The binder, an antibody Fv, covered two helical stretches and the neighbouring loops of a universal stress protein family protein from Actinomycetes. On this surface, acidic side chains lay beside a small nonpolar patch. Nothing was measured in a laboratory: every structure and outcome here was computed.

Target sequence: MTVCVGYVRTGEGRAALGFAIRECTVRSDQLLVVVTEEVAATAEFAADLALAEASLRQRGVEVRTVGSDNNAASELIDLSYEDTTDLLVIGLRRRSPAGKLVMGSTSQQVLLAAGCPVTAVKAPVQPART

Starting design: VH: QVQLVQSGAEVKKPGASVKVSCKASGYTFTDYLMHWVRQAPGQGLEWMGRIHAIVGVAKYAPRLQDRVTMTRDTSTSTVYMELSSLRSEDTAVYYCARSNSRRKSLDYWGQGTTVTVSS VL: DVVMTQSPLSLPVTLGQPASISCKSSQSLLNKSGRQMLNWFQQRPGQSPRRLIYEASIRASGVPDRFSGSGSGTDFTLKISRVEAEDVGVYYCMQSLVPMWTFGQGTRLEIK

Structure prediction before any mutation:
Amino acid sequence: MTVCVGYVRTGEGRAALGFAIRECTVRSDQLLVVVTEEVAATAEFAADLALAEASLRQRGVEVRTVGSDNNAASELIDLSYEDTTDLLVIGLRRRSPAGKLVMGSTSQQVLLAAGCPVTAVKAPVQPART
Amino acid sequence: QVQLVQSGAEVKKPGASVKVSCKASGYTFTDYLMHWVRQAPGQGLEWMGRIHAIVGVAKYAPRLQDRVTMTRDTSTSTVYMELSSLRSEDTAVYYCARSNSRRKSLDYWGQGTTVTVSS
Amino acid sequence: DVVMTQSPLSLPVTLGQPASISCKSSQSLLNKSGRQMLNWFQQRPGQSPRRLIYEASIRASGVPDRFSGSGSGTDFTLKISRVEAEDVGVYYCMQSLVPMWTFGQGTRLEIK
């Protein structure tokens, strides 16, 4: 049983990772974290990956990264058709700078084309800015 | 009665581009991927890449990725392969072939399109 | 790159006799679900390739039962139990485990 998550350096991306970790504690052998080459090189990703590994070590869940080019949708879609993939997890923005809810191109492509269940995770509600 | 019908033969000069079409019928176009495979005269088969019909996302063979572009038009159930900066070694028969992501196999093939690049 | 190596490259066979074609891969073709991601195609003279076998041993619809596939890991075999005149052509194996799918060089089958 494998859970796959699309990682981005945003609130919704981190929320998606948190959800995927919790799903793996229930009934998963493996977590695959799909990440672009650019984001994979960041300290933020290294820290989030280390936390995921630590959180899942006692459950015997293997955490692996899957690199992608600048568009992770192709990798996520391909993984969703593997027989062992039970769930895809992606982040969904609550709103744009203009106040509208906007679905990014990666999220839209994954939802239209994926071959397994997809959970779209929204970021926690942010406090009003002052 | 799945059918993949490709555009006609092309004769090109080195440095030009060619765009080959593959029109699908007899199945739900957006449920499948389309691959391109070429065969130089007297040679074997070379995988060039594939495109997801529903979302238009492609992957290419690394040797070709700088020169190949695959697109599709869902309203006409047609996939296109464009190869630029043509060389004499690009002379080949170009096939489209369908796959299902779960089986990862090429179940139906087009009739082939001969592209001749003459110096 | 996964390299696919076929043998023999040329296979003259007497009509009605068996034929066997070997395909070896540079790495295991076993996927995470336990399936062997190896395909066999037939290309008759002047025609497009046609799928014969997928997942190493599953015969495609409409393919006569004289064709069979076997093997696992890196070693695969296509067998024709009794060669018929219509079987003349070139046979290719292809791996579909790893992106950048790759073909063997082909085996040309001819009737003696």

Binder residues are marked HC (heavy chain) or LC (light chain) and numbered sequentially along each chain. At the start, HC Arg50, Lys59 and Lys104 and LC Arg35 formed salt bridges with target carboxylates, while HC Ile54, Val55 and Val57 rested against the helices. Each variant was built on the best design so far, called the reference, and compared with it.

## HC 50 and LC 33

Under HC Arg50His/LC Ser33Val, interaction with the target was predicted to be strongly disfavoured. HC Arg50 had made a salt bridge to target Asp78 and a hydrogen bond to target Ser74, while LC Ser33 lay against target Asp83. The variant could not be placed reliably. A shorter, mostly neutral histidine would probably lose the salt bridge, but the two changes were not separated.

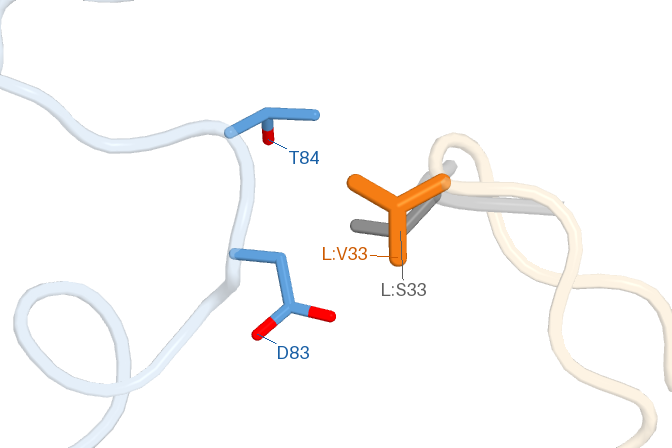
LC Ser33Val laid onto the earlier pose, with the old side chain gray, the new one orange, and target Asp83 and Thr84 blue. Each close-up shows one of several predicted models, with close polar atoms joined by dashes; the text counts only contacts that most of the models share.

## HC 57

The computed consequence of HC Val57Leu for complex formation was a gain. Valine had touched only target Ser74, whereas leucine also reached target Ala73 and Gln109. The longer nonpolar side chain probably let CDR-H2 span the two helical stretches more fully. This variant became the reference.

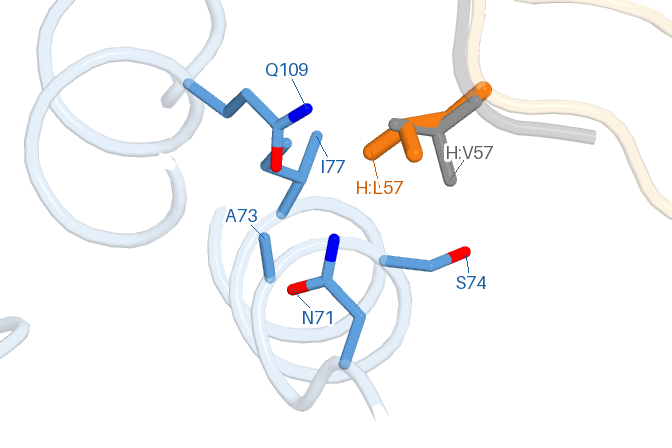
HC Val57Leu beside target Ala73, Ser74 and Gln109.

## HC 57 and LC 35

Looked at HC Leu57Gln/LC Arg35His. Predicted call: greatly reduced binding. No dependable pose emerged. Glutamine put a polar amide where leucine had met target Ala73, Ser74 and Gln109, and histidine replaced the arginine paired with target Asp83. Either change could have been responsible.

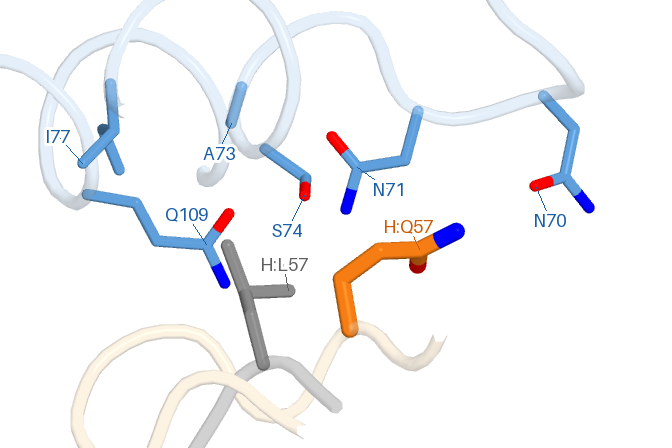
HC Leu57Gln with target Ala73, Ser74 and Gln109.

## HC 101

Introducing HC Ser101Pro was predicted to raise binding. Both side chains lay against target Tyr81, and HC His52 gained a contact with target Ile77. Proline restricts the backbone and offers a nonpolar ring, so it may have steadied CDR-H3 against the aromatic side chain. The change was carried forward.

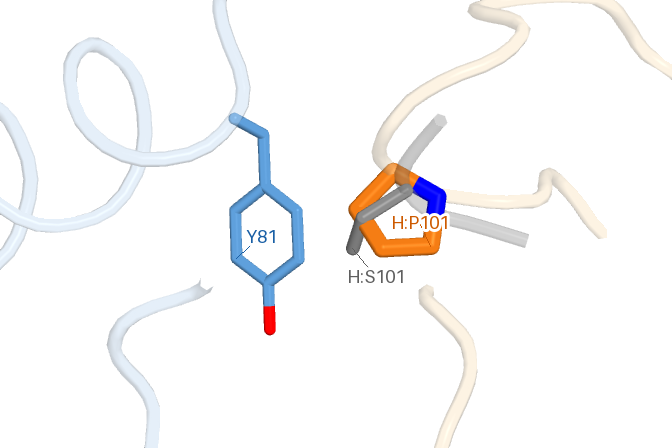
HC Ser101Pro next to target Tyr81.

## HC 105

Under HC Ser105Thr, the modelled interaction was essentially unaffected. Neither residue kept a consistent contact with the target, so the added methyl group presumably had nothing to engage. The reference kept serine.

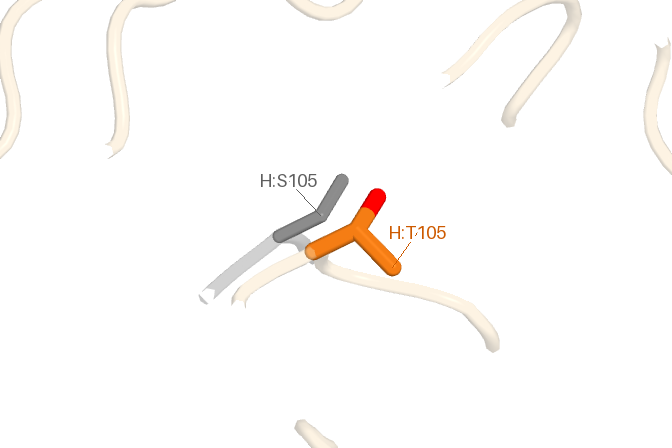
HC Ser105Thr, with no target residue near enough to draw.

## LC 31 and LC 33

For complex formation, LC Asn31Ser/LC Ser33Gly made no appreciable computed difference. LC 31 lost a glancing contact with target Glu82. LC 33 gave up a hydrogen bond to target Asp83 and only grazed that residue and target Thr84. HC His52 also lost a hydrogen bond to target Asp78. These bonds may have added little net benefit, and the reference stayed.

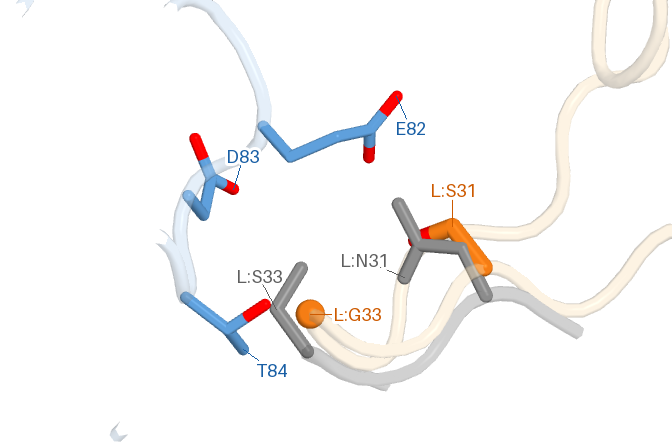
LC Asn31Ser/LC Ser33Gly near target Glu82, Asp83 and Thr84.

## HC 52

Looked at HC His52Phe. Predicted call: binding about the same. Histidine had touched target Ile77 and hydrogen-bonded to target Asp78. Phenylalanine kept the first contact and added target Tyr81, but could not make the bond. Gain and loss may have cancelled, and the change was not kept.

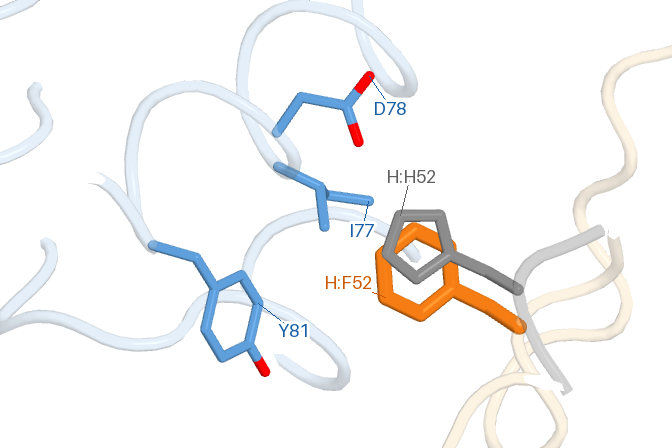
HC His52Phe among target Ile77, Asp78 and Tyr81.

## HC 101 and HC 102

Introducing HC Pro101Asp/HC Arg102Phe was predicted to lower binding sharply. Both original residues had leaned on target Tyr81, and the arginine had hydrogen-bonded to the backbone of target Tyr81 and Gly115. The new pose was uncertain. Adding a negative charge while removing a positive one probably suited this acidic surface poorly, although neither change was tested alone.

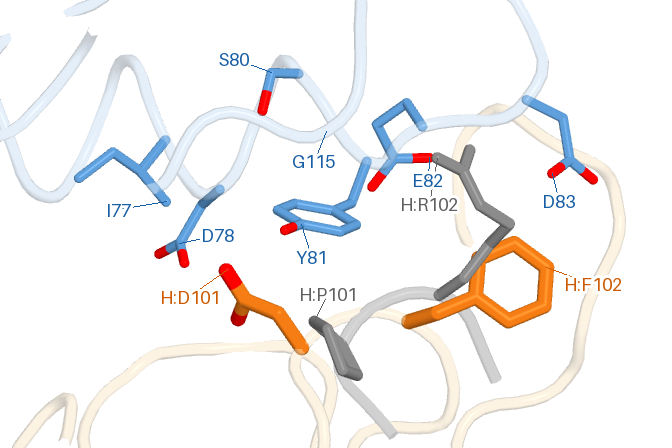
HC Pro101Asp/HC Arg102Phe with target Asp78, Tyr81, Glu82 and Gly115.

## HC 57

Under HC Leu57Arg, the modelled interaction was strongly disfavoured. Arginine formed a salt bridge with target Asp69 and a hydrogen bond with target Asn70, and still touched target Ser74, but it left target Ala73 and Gln109. HC Arg50 lost its bond to target Ser74, and HC Ile54 and Val55 came away from target Leu112. The new polar contacts apparently did not repay the disturbed packing.

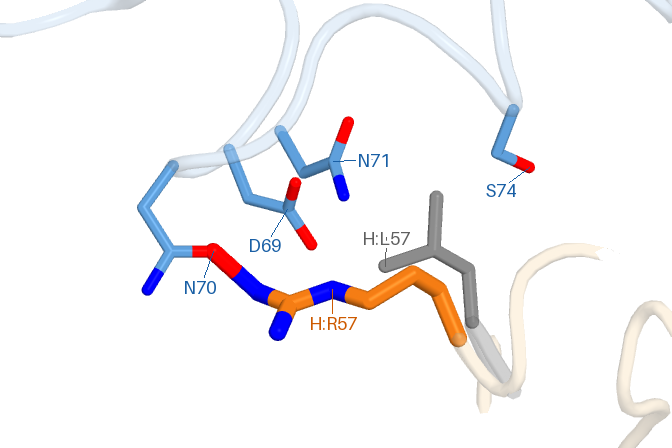
HC Leu57Arg near target Asp69, Asn70 and Ser74, with the old binder laid onto the new pose.

## HC 55 and LC 33

The computed consequence of HC Val55Ile/LC Ser33Asn was a large loss in complex formation. Isoleucine kept valine's contacts with target Gln109 and Ala113 but not Leu112. Asparagine touched target Asp83 without serine's hydrogen bond, and HC His52 parted from target Ile77 and Asp78. This variant alone could not apportion the loss.

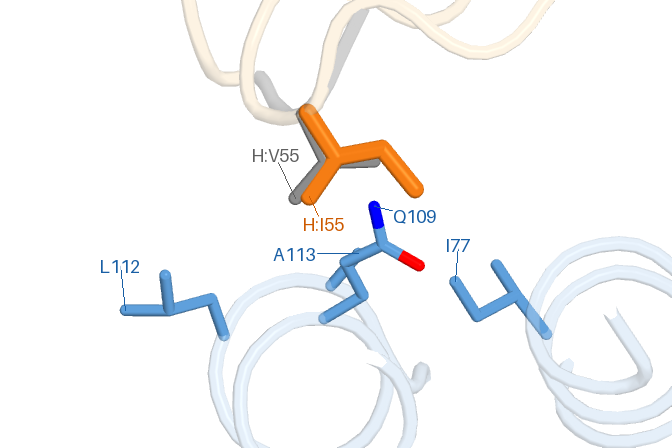
HC Val55Ile facing target Gln109, Leu112 and Ala113.

## HC 55

Looked at HC Val55Tyr. Predicted call: much weaker binding. Tyrosine met the same target residues as valine: Gln109, Leu112 and Ala113. Although LC Lys32 gained a contact with target Thr84, HC Ile54 lost target Leu112 and HC Arg102 lost its bond to the target Tyr81 backbone. The bulky ring may have pushed the binder out of its close fit.

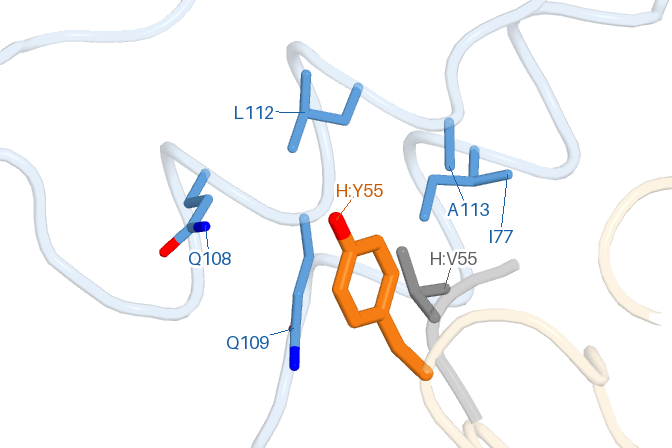
HC Val55Tyr beside target Gln109, Leu112 and Ala113.

## HC 57

Introducing HC Leu57His was predicted to lower binding. Histidine hydrogen-bonded to target Asp69 and Ser74 and touched target Asn71, giving up leucine's contacts with target Ala73 and Gln109. HC Val55 exchanged target Leu112 and Ala113 for Ser74, to which HC Arg50 no longer bonded. As with arginine, a polar side chain seemed to draw the loop away from the nonpolar patch.

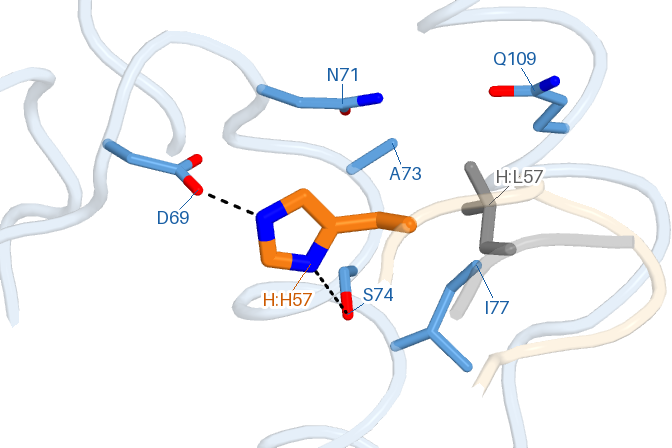
HC Leu57His with target Asp69, Asn71, Ser74 and Gln109.

## LC 58

Under LC Ile58Lys, the modelled interaction was largely unaffected. This CDR-L2 position had no lasting target contact with either side chain, so the added charge probably lay too far away to matter. The reference was retained.

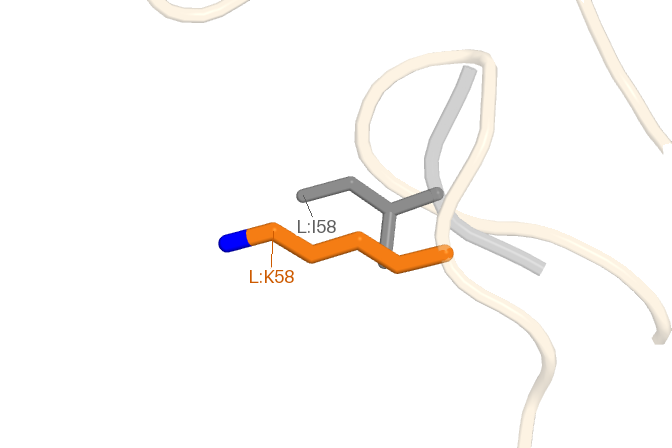
LC Ile58Lys, with no target residue within drawing range.

## HC 55

For complex formation, HC Val55Ile alone meant a computed loss. Isoleucine kept contact with target Gln109, Leu112 and Ala113, but HC His52 lost target Ile77 and Asp78, and HC Leu57 lost target Gln109. New hydrogen bonds from CDR-L1 to target Glu82 and Asp83 did not compensate. Even one extra carbon appeared to crowd CDR-H2. The earlier pair had fared worse still, suggesting that LC Ser33Asn added a cost there.

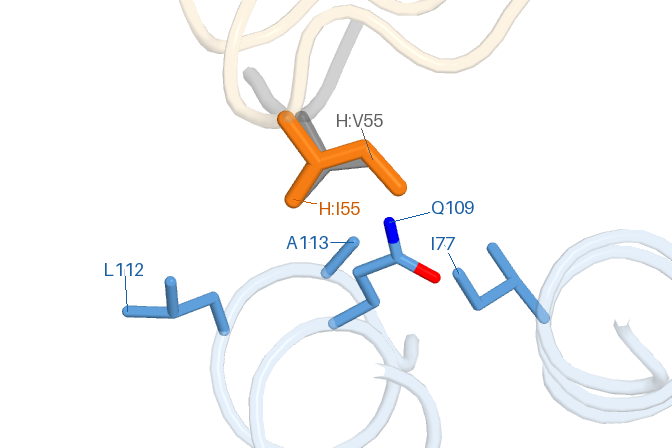
HC Val55Ile among target Ile77, Gln109, Leu112 and Ala113.

## HC 52 and LC 33

Looked at HC His52Tyr/LC Ser33Gly. Predicted call: enhanced binding. Tyrosine preserved histidine's contact with target Ile77 and its hydrogen bond to target Asp78. Glycine only brushed target Asp83 and Thr84, and LC Asn31 took over hydrogen bonding to that aspartate from LC Ser33. The contacts did not reveal which change helped. Both entered the reference.

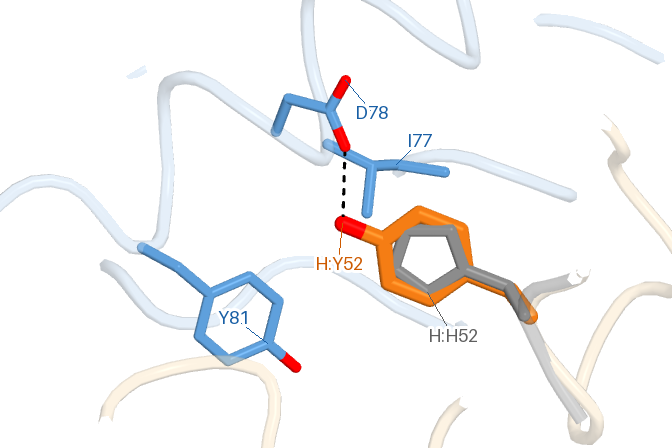
HC His52Tyr beside target Ile77, Asp78 and Tyr81.

## LC 99

Introducing LC Pro99Tyr was predicted to leave binding about as it was. Tyrosine reached target Asp78 from CDR-L3, where proline had no regular partner. An aromatic ring merely resting against a carboxylate probably offered little, and the change was not kept.

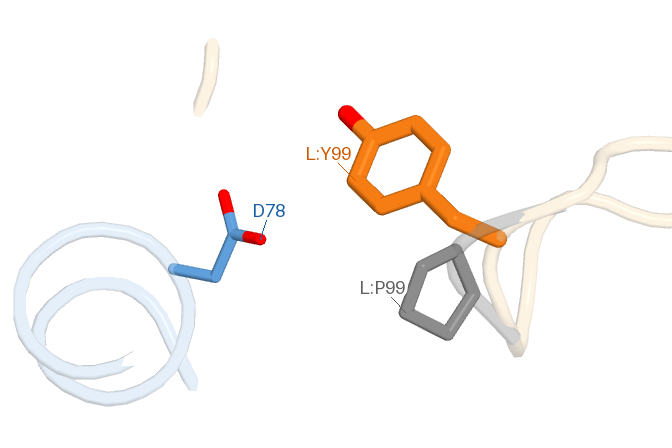
LC Pro99Tyr near target Asp78.

## LC 33

Under LC Gly33Ser, the modelled interaction was practically unaffected. Where glycine had only grazed target Asp83, serine regained its hydrogen bond, and LC Asn31 lost its own. Since restoring serine made so little difference, HC His52Tyr was the likely source of the earlier pair's gain. The reference kept glycine.

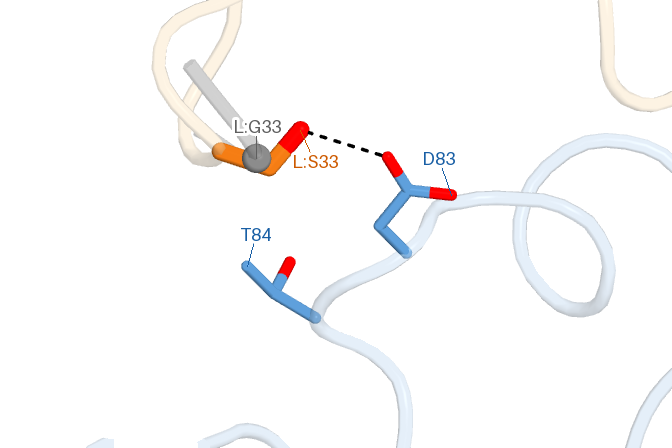
LC Gly33Ser next to target Asp83 and Thr84.

## The design and its target

The best design overall carried HC His52Tyr/HC Val57Leu/HC Ser101Pro/LC Ser33Gly. It ranked far above the start, and its interface was predicted with confidence.

Final design: VH: QVQLVQSGAEVKKPGASVKVSCKASGYTFTDYLMHWVRQAPGQGLEWMGRIYAIVGLAKYAPRLQDRVTMTRDTSTSTVYMELSSLRSEDTAVYYCARSNPRRKSLDYWGQGTTVTVSS VL: DVVMTQSPLSLPVTLGQPASISCKSSQSLLNKGGRQMLNWFQQRPGQSPRRLIYEASIRASGVPDRFSGSGSGTDFTLKISRVEAEDVGVYYCMQSLVPMWTFGQGTRLEIK

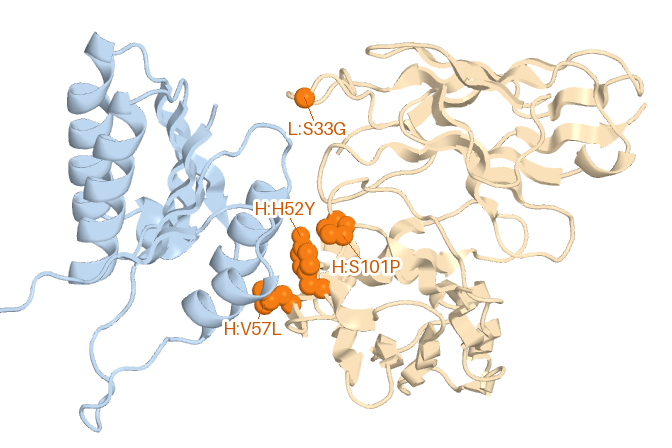
The whole final complex, with the target pale blue, the binder pale orange, and side chains that differ from the start as orange spheres.

The predictions favoured closely sized nonpolar side chains against the target helices: HC Ile54 and Val55 on target Leu112 and Ala113, and HC Leu57 across target Ala73, Ser74 and Gln109. At HC 52 they appeared to prefer tyrosine, which offered both a large ring for target Ile77 and a hydrogen bond for target Asp78. Proline at HC 101 suited target Tyr81, beside the bonds from HC Arg102 to the target backbone.

Around this core, the favoured design kept basic residues opposite target acids: HC Arg50 with Asp78, HC Lys59 with Glu75 and Asp78, HC Lys104 with Glu82, and LC Arg35 with Asp83. Their individual worth remained uncertain, because the arginines were replaced only in paired changes and the lysines were never varied.

The predictions argued against those paired changes, against enlarging HC 55, and against polar or charged residues at HC 57, even when these formed new bonds. They were indifferent to the changes tried at HC 105, LC 58 and LC 99, and to the choice between serine and glycine at LC 33.